# Designing a minibinder against a Staphylococcus ASCH domain-containing protein

Target sequence: MAIEDYWKTFVSHYPKYQNKPYTAWQFGVDPNKLADLVKRGIKTATTSGLAFYIADQEPLPKVGDLSMVLDAQNNPICIIKNTKVYQTPFSEVSEMHAYKEGEGDRTLNYWRTVHTDFFMKEFNSINQSFSEEEIMVCEEFECIHTF

Starting binder: EDLFSSEFSEENKEEIKRAFKEFRKKVKDKKLKKLDSAEKSEFVRLVARLFKKYGREFLIKVFSSLAKEDPKNRDLYEEALNLVKNEQIGQVKF

Computed backbone of the complex, before any changes:
């Protein structure tokens, strides 16, 4: 069943979204586990790097954006809707954001450890050095439908 | 109209093939399923840049062709084809 068919099923139940755009994607780390955390309501936030939006000239995420979260085999798991978007330096990401990301023990220390590893590799891939002053794009969301 | 002569299409196809060979070398010949999260993220970004430059329909044709012509890198071409067909070309999120 194609991703488009899952969307059509969703909008058949929620006609107000019939003409709304959406994107479909996997989390960049452990997509099966993170998709499951979202489906279970444990993960309600995500983080990406502002530098990559600028580098690729892509629009920033905004409140109201709809996303279809996929597992590692590209199966639709759920649909989420952005409820808050903000930017903050990596060094200033809060304990509350780390908790909302729902990963590991949900502490800021765990969050900083795994995201430092991830971003060091990501920035290296575009021949840049990661620093804790890099601007994060933080999104909060709610799961509005599960498949 | 045929916007791409066979010579023009082959030049762009070879450029794309080189980009995938360079990626494979950078990840030390690892197969797609063995890539770590940052390497997978880098691959998604590579495909997204190509999508922006060449567009969906051209890339579907090119990746389909390269999967047959360069079987050593078939795993990468098949995943790229999936990313392009489903437009999974946005920024990677953790």
């Amino acid at each position: 069943m194609a991703i488009e068919d899952y969307w059509k099923t969703f909008v058949s139940h929620y006609p107000k979204y019939q003409n709304k755009p959406y994107t479909a994607w996997q989390f960049g780390v452990d997509p099966n586990k993170l998709a499951d955390l979202v489906k279970r309501g444990i993960k309600t936030a995500t983080t990406s790097g502002l530098a990559f939006y600028i580098a690729d000239q892509e629009p920033l995420p905004k409140v109201g954006d709809l996303s279809m979260v996929l597992d590692a085999q590209n199966n639709p798991i759920c649909i989420i809707k952005n409820t808050k978007v903000y930017q903050t330096p990596f060094s200033e990401v809060s304990e509350m954001h780390a908790y909302k990301e729902g990963e590991g023990d949900r502490t800021l220390n765990y969050w900083r450890t795994v995201h430092t590893d991830f971003f060091m590799k990501e920035f290296n891939s575009i021949n840049q050095s990661f620093s804790e002053e890099e601007i994060m794009v933080c999104e909060e969301f709610e799961c509005i439908h599960t498949f | 109209e045929d916007l791409f002569s066979s010579e023009f299409s082959e030049e762009n196809k070879e450029e794309i093939k080189r980009a995938f060979k360079e990626f494979r070398k950078k990840v030390k010949d690892k197969k797609l399923k063995k890539l770590d999260s940052a390497e997978k993220s880098e691959f998604v970004r590579l495909v997204a840049r190509l999508f922006k430059k060449y567009g969906r329909e051209f890339l579907i044709k090119v990746f389909s062709s390269l999967a047959k012509e360069d079987p050593k890198n078939r795993d990468l071409y098949e995943e790229a084809l999936n990313l392009v067909k489903n437009e999974q070309i946005g920024q990677v999120k953790f």

Every structure and outcome here is a computer prediction, not a laboratory measurement.

## Trial 1

Problem: Say whether S41E raises predicted binding over the template, meaning the best design so far.

Solution: It doesn't; it lowers it. Binder Ser41, in helix 2, hydrogen-bonds to target Glu122. Glutamate probably brings like charges together, and the variant cannot be placed reliably.

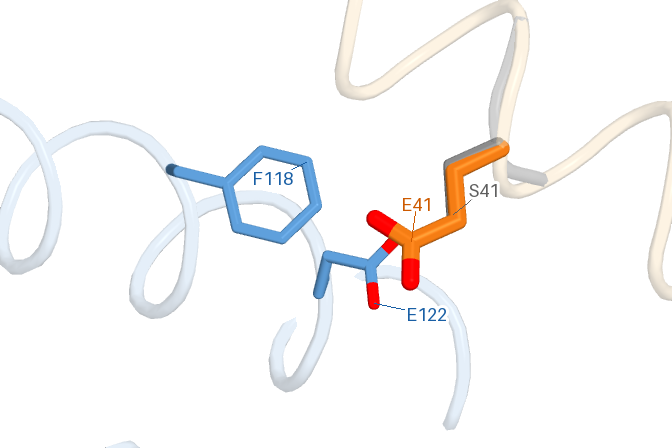
S41E overlaid on the template's pose near Phe118 and Glu122, with the old side chain gray, the new orange and target residues blue. Only one of the repeated predictions is pictured each time, with dashes for its possible hydrogen bonds; a bond that most other predictions lack is treated as absent in the text.

## Trial 2

Problem: Is predicted binding preserved in the Q88L, V92P, F94H variant?

Solution: No, it's reduced, and the pose is uncertain. In the template's C-terminal tail, Gln88 touches target Ala24 and Leu70, Val92 meets Phe118, and Phe94 nestles among residues including Val29 and Phe118. Histidine may be too polar there, but no mutation is isolated.

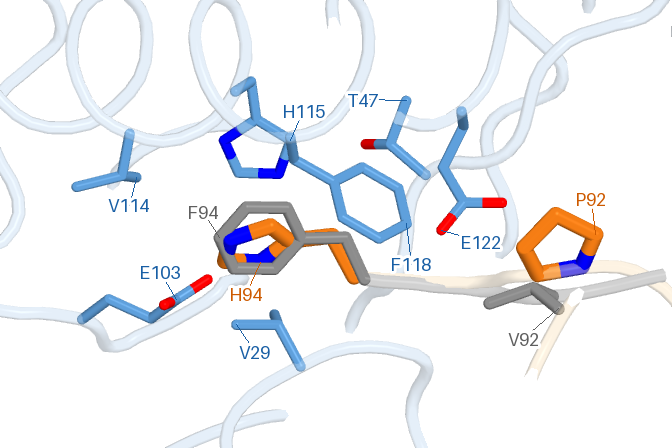
F94H and V92P with target Val29, His115 and Phe118.

## Trial 3

Problem: Could S37R cost the binder some of its modelled grip?

Solution: Yes, the grip loosens. Binder Ser37, in helix 2, rests against target Val29. A long, charged arginine probably suits this nonpolar neighbor poorly, and no dependable pose emerges.

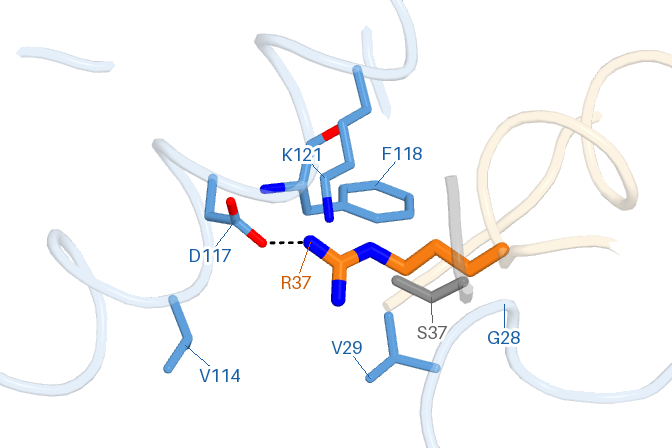
S37R with target Val29, Phe118 and Lys121.

## Trial 4

Problem: Will the target be bound less tightly in the model after S37A?

Solution: No, more tightly. Ala37 keeps target Val29 and adds Phe118, suggesting that a small nonpolar group fits. Elsewhere, binder Arg49 gains a salt bridge to target Asp56, while binder Phe94 leaves Leu34 and Glu103. S37A joins the template.

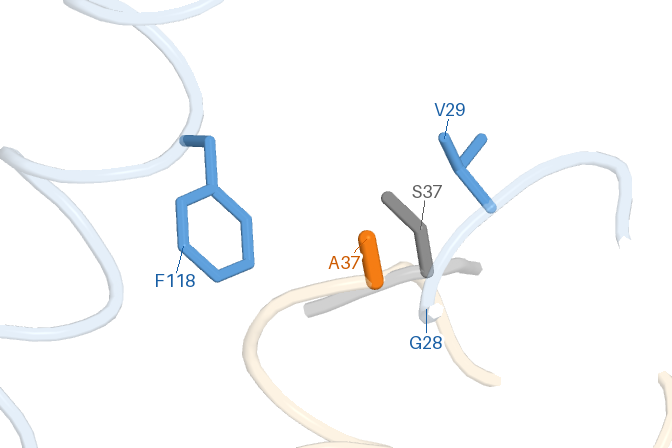
S37A with target Gly28, Val29 and Phe118.

## Trial 5

Problem: Say whether S41P raises predicted binding.

Solution: It doesn't; it lowers it sharply, leaving the pose unresolved. Binder Ser41 touches target Phe118 and hydrogen-bonds to Glu122. Proline cannot donate that bond and may distort helix 2.

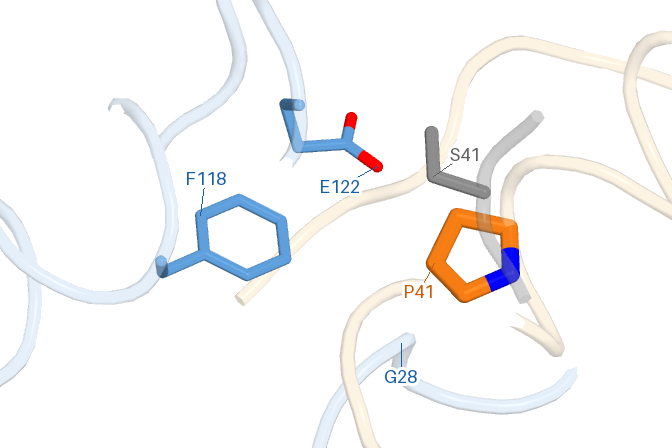
S41P with target Phe118 and Glu122.

## Trial 6

Problem: Is predicted binding preserved with E42V, Q88K and Q91N?

Solution: No, it's greatly reduced, with no trustworthy pose. In the template, Glu42 touches target Ser125, Gln88 hydrogen-bonds to Asn74, and Gln91 to Asp56 and the Phe52 backbone. Lysine's charge or asparagine's shorter reach could disturb these bonds, but the effects are inseparable.

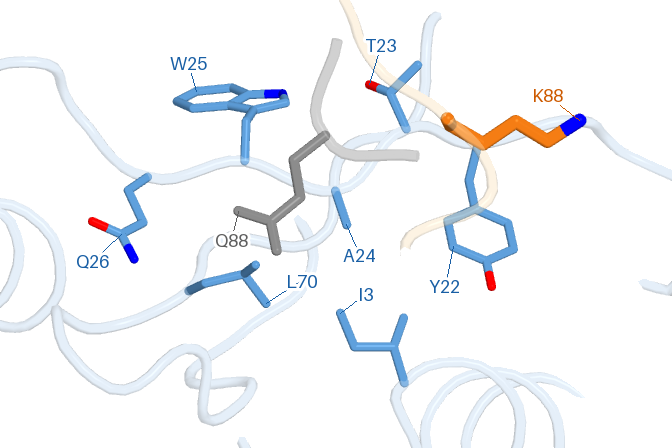
Q88K overlaid on the template's pose near target Ala24 and Leu70.

## Trial 7

Problem: Could Q88V cost the binder some of its modelled grip?

Solution: Yes, the grip loosens. Val88 retains target Leu70 but loses Ala24 and the Asn74 hydrogen bond, suggesting that glutamine's reach and amide both matter. Binder Gln91 also loses its bond to the Phe52 backbone, although Phe94 regains Leu34 and Glu103.

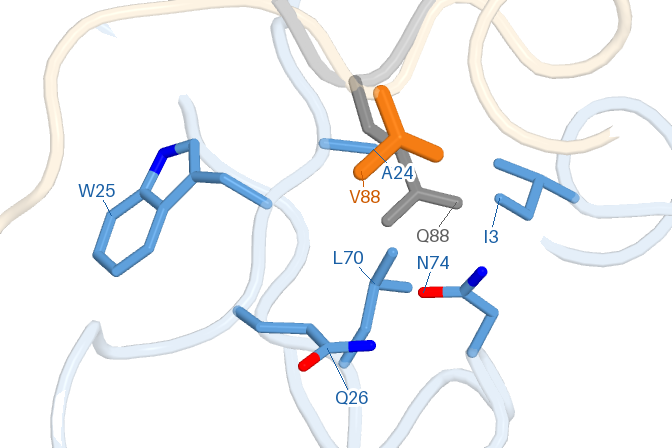
Q88V with target Ala24, Leu70 and Asn74.

## Trial 8

Problem: Will the target be bound less tightly in the model after A38T, S41T and E87Q?

Solution: Yes, much less tightly, and placement is unreliable. Binder Ala38 and Ser41 lie against target Phe118 and Glu122, while Glu87 only grazes Ala24. Branched threonines may crowd the meeting helices, though none of these mutations is tested alone.

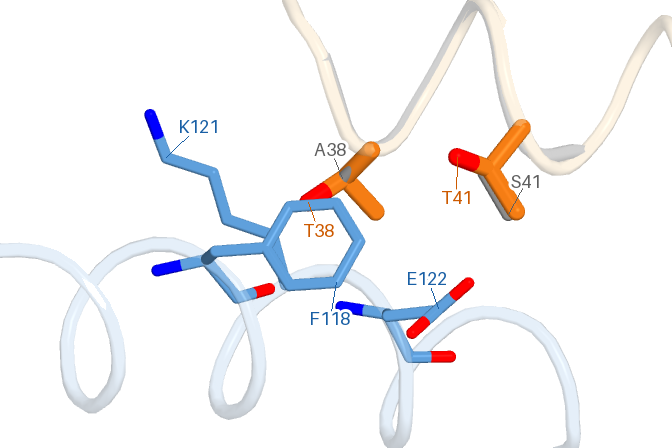
A38T and S41T overlaid on the template's pose near target Phe118, Lys121 and Glu122.

## Trial 9

Problem: Say whether N86F raises predicted binding.

Solution: It doesn't; it lowers it. Binder Asn86, in helix 4, touches target Ile3, and phenylalanine adds Ala24. However, binder Arg45 trades its salt bridge with Asp56 for one with Glu122, and binder Asp36 loses Lys121. The ring may shift the binder at a cost that its new contacts cannot repay.

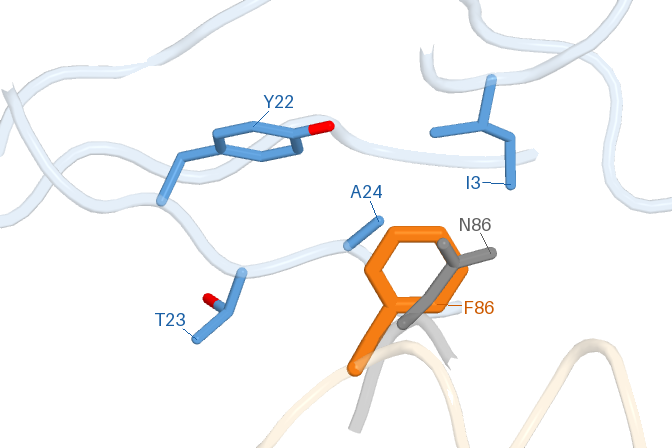
N86F near target Ile3 and Ala24, with the old binder overlaid on the new pose.

## Trial 10

Problem: Is predicted binding preserved in the K93L variant?

Solution: No, it's greatly reduced, and the model finds no convincing pose. Binder Lys93, in the tail, runs along target Trp25 and Thr46 and forms a salt bridge with Glu139. Leucine is shorter and uncharged, so it probably leaves that acid unpartnered.

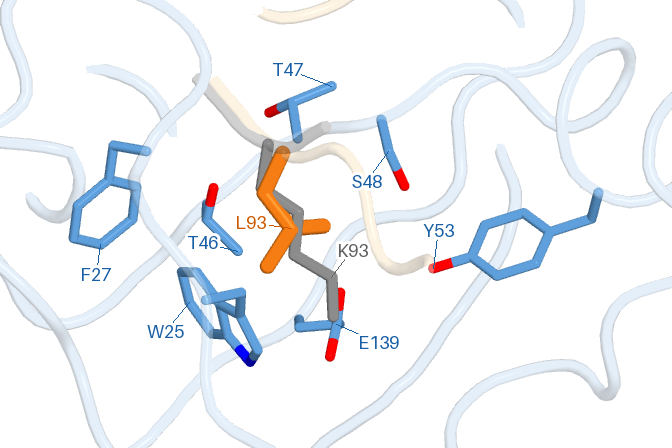
K93L with target Trp25, Thr46 and Glu139.

## Trial 11

Problem: Could D36G and R45L cost the binder some of its modelled grip?

Solution: Yes, the grip loosens drastically, and the pose becomes doubtful. Binder Asp36, just before helix 2, pairs with target Lys121, and Arg45, within it, pairs with Asp56. Neither replacement can form a salt bridge, so either loss could be responsible.

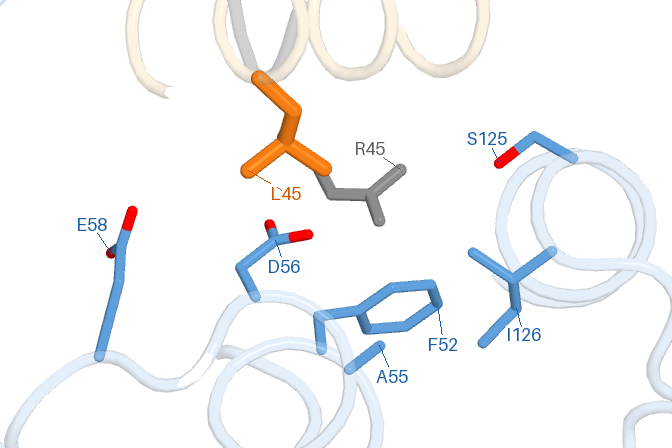
R45L overlaid on the template's pose near target Phe52, Asp56 and Ile126.

## Trial 12

Problem: Will the target be bound less tightly in the model after K40Q, E42N and G90R?

Solution: Yes, far less tightly, without a credible pose. Binder Lys40 has no lasting target contact, Glu42 touches Ser125, and Gly90 skims Glu58. These contacts explain little; the tail may need glycine's flexibility.

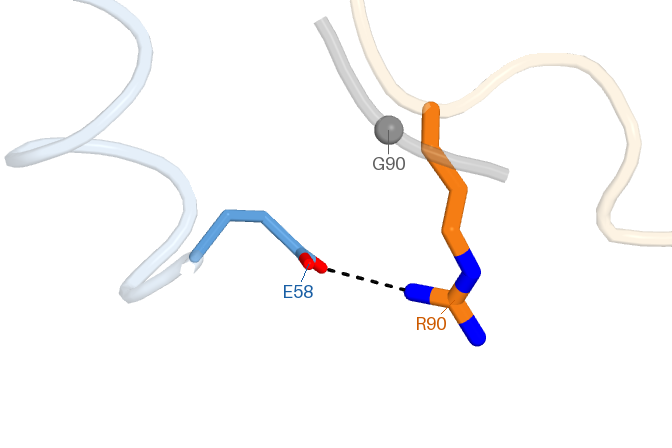
G90R with target Glu58.

## Trial 13

Problem: Say whether F94L raises predicted binding.

Solution: It does. Leu94, the binder's last residue, keeps target Val29 and His115, plus backbone hydrogen bonds to Lys43, Thr46 and Thr47. It gives up Val114 but gains Gly28 and Phe118, so flexible leucine may fit this pocket better than a flat ring. F94L joins the template.

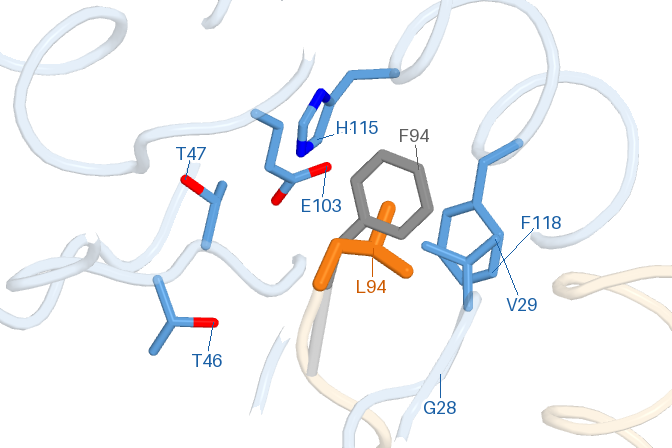
F94L with target Gly28, Val29, His115 and Phe118.

## Trial 14

Problem: Is predicted binding preserved with F4S and Q91I?

Solution: Preserved and improved. Binder position 4 makes no consistent target contact before or after. Ile91 gives up glutamine's hydrogen bonds but lies against target Phe52, Tyr53, Asp56 and Glu58. A hydrocarbon plausibly suits those aromatic rings, though F4S may contribute. Both join the template.

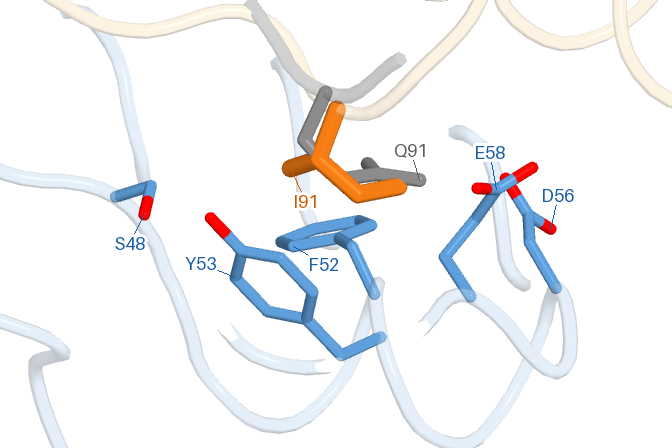
Q91I with target Phe52, Tyr53, Asp56 and Glu58.

## Trial 15

Problem: Could R45K, E87M and L94P cost the binder some of its modelled grip?

Solution: Yes, the grip loosens severely, and no clear pose remains. Binder Arg45 engages target Phe52, Asp56 and Ser125, whereas Glu87 only brushes Ala24. Proline lacks the backbone NH that Leu94 can offer the target, a plausible but unisolated cause.

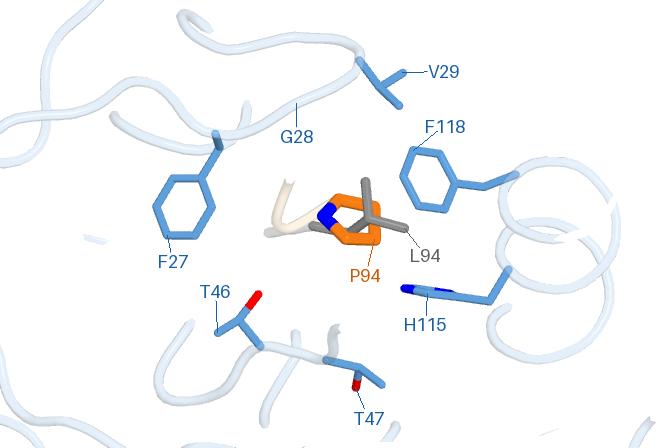
L94P with target Val29, Thr46, Thr47 and Phe118.

## Trial 16

Problem: Will the target be bound less tightly in the model after E87N?

Solution: Yes, less tightly. Either residue at this binder loop position only grazes target Ala24. Binder Arg49 loses its salt bridge to Asp56, but the local contacts do not explain why.

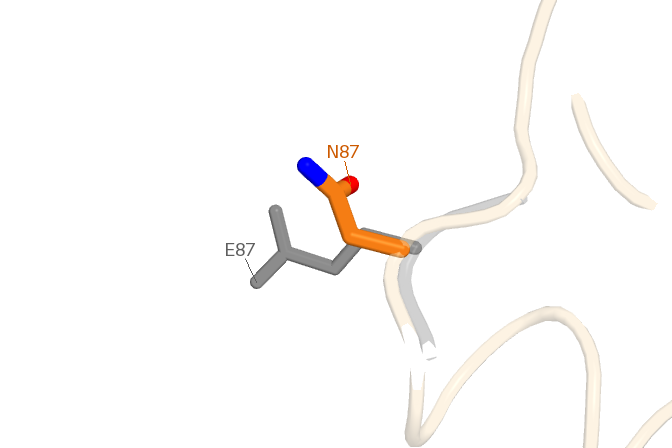
E87N, with no target residue close enough to draw.

## Trial 17

Problem: Say whether E42Q, K93R and L94I together raise predicted binding.

Solution: They don't; binding is essentially flat, so the template stands. Binder Gln42 still touches target Ser125. Arg93 keeps the Glu139 salt bridge and adds Phe27, while Ile94 adds Phe119 but loses the Lys43 hydrogen bond. Similar chemistry seems tolerated, though gains and losses could cancel.

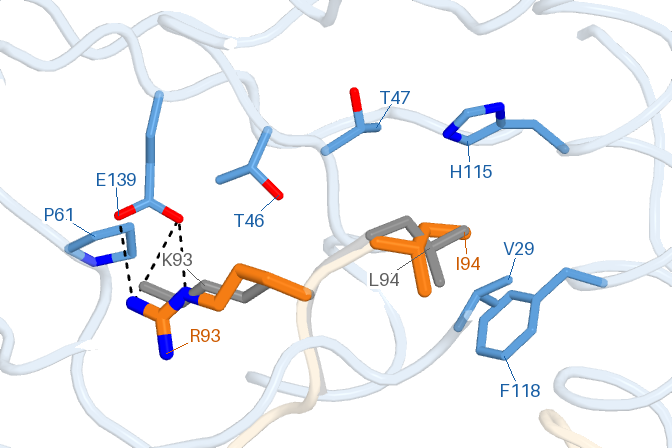
L94I and K93R with target Val29, Thr46, Phe118 and Glu139.

## Trial 18

Problem: Is predicted binding preserved with A48R, K72E and E87N?

Solution: Preserved and improved. In helix 2, binder Ala48 only skims target Glu58, whereas Arg48 lies against it and forms a salt bridge with Asp56. Nearby, binder Arg45 trades Phe52 and Ser125 for Ile126. Position 72 has no stable target contact, and 87 remains marginal. Since E87N alone hurt, arginine meeting this acidic patch is the likeliest benefit, though it is not isolated. All three join the template.

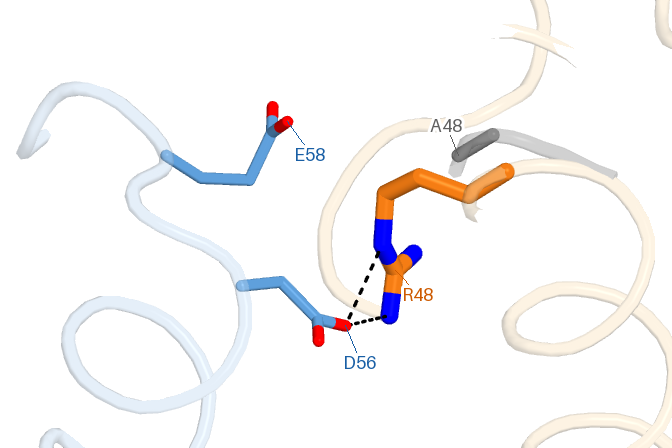
A48R with target Asp56 and Glu58.

## What this target wants

The best design carries F4S, S37A, A48R, K72E, E87N, Q91I and F94L. It has a confidently modelled interface and is predicted to bind far better than the start.

Final binder: EDLSSSEFSEENKEEIKRAFKEFRKKVKDKKLKKLDAAEKSEFVRLVRRLFKKYGREFLIKVFSSLAKEDPENRDLYEEALNLVKNNQIGIVKL

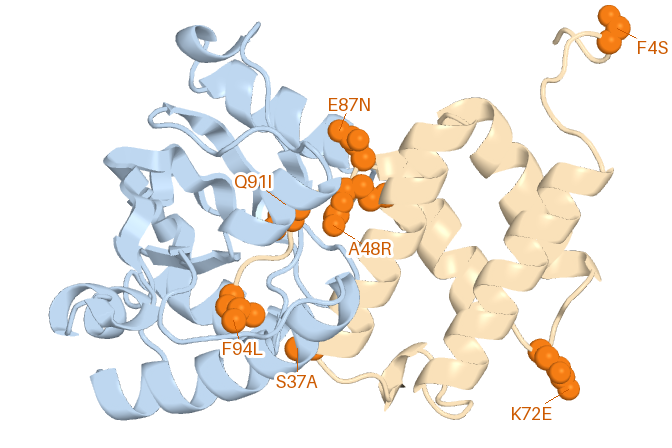
The final complex, with the target pale blue, the binder pale orange and side chains changed from the start as orange spheres.

In the binder's tail, the predictions favor a long, positive side chain at 93 for target Glu139, and an aliphatic one at 94 beside Val29 and Phe118, with its backbone free to hydrogen-bond. They favor glutamine at 88 for Leu70 and Asn74 and, less certainly, isoleucine at 91 for Phe52 and Tyr53.

Along helix 2, they favor small residues facing target Phe118: alanine at 37 and 38, and serine at 41, bonded to Glu122. Arginines at 45, 48 and 49 meet target Asp56, while binder Asp36 pairs with Lys121.

The predictions argue against arginine at 37, glutamate or proline at 41, phenylalanine at 86, valine at 88, leucine at 93 and, taken alone, asparagine at 87. Evidence from combined mutations also cautions against proline in the tail, replacing Gly90, or removing the charges at 36 and 45.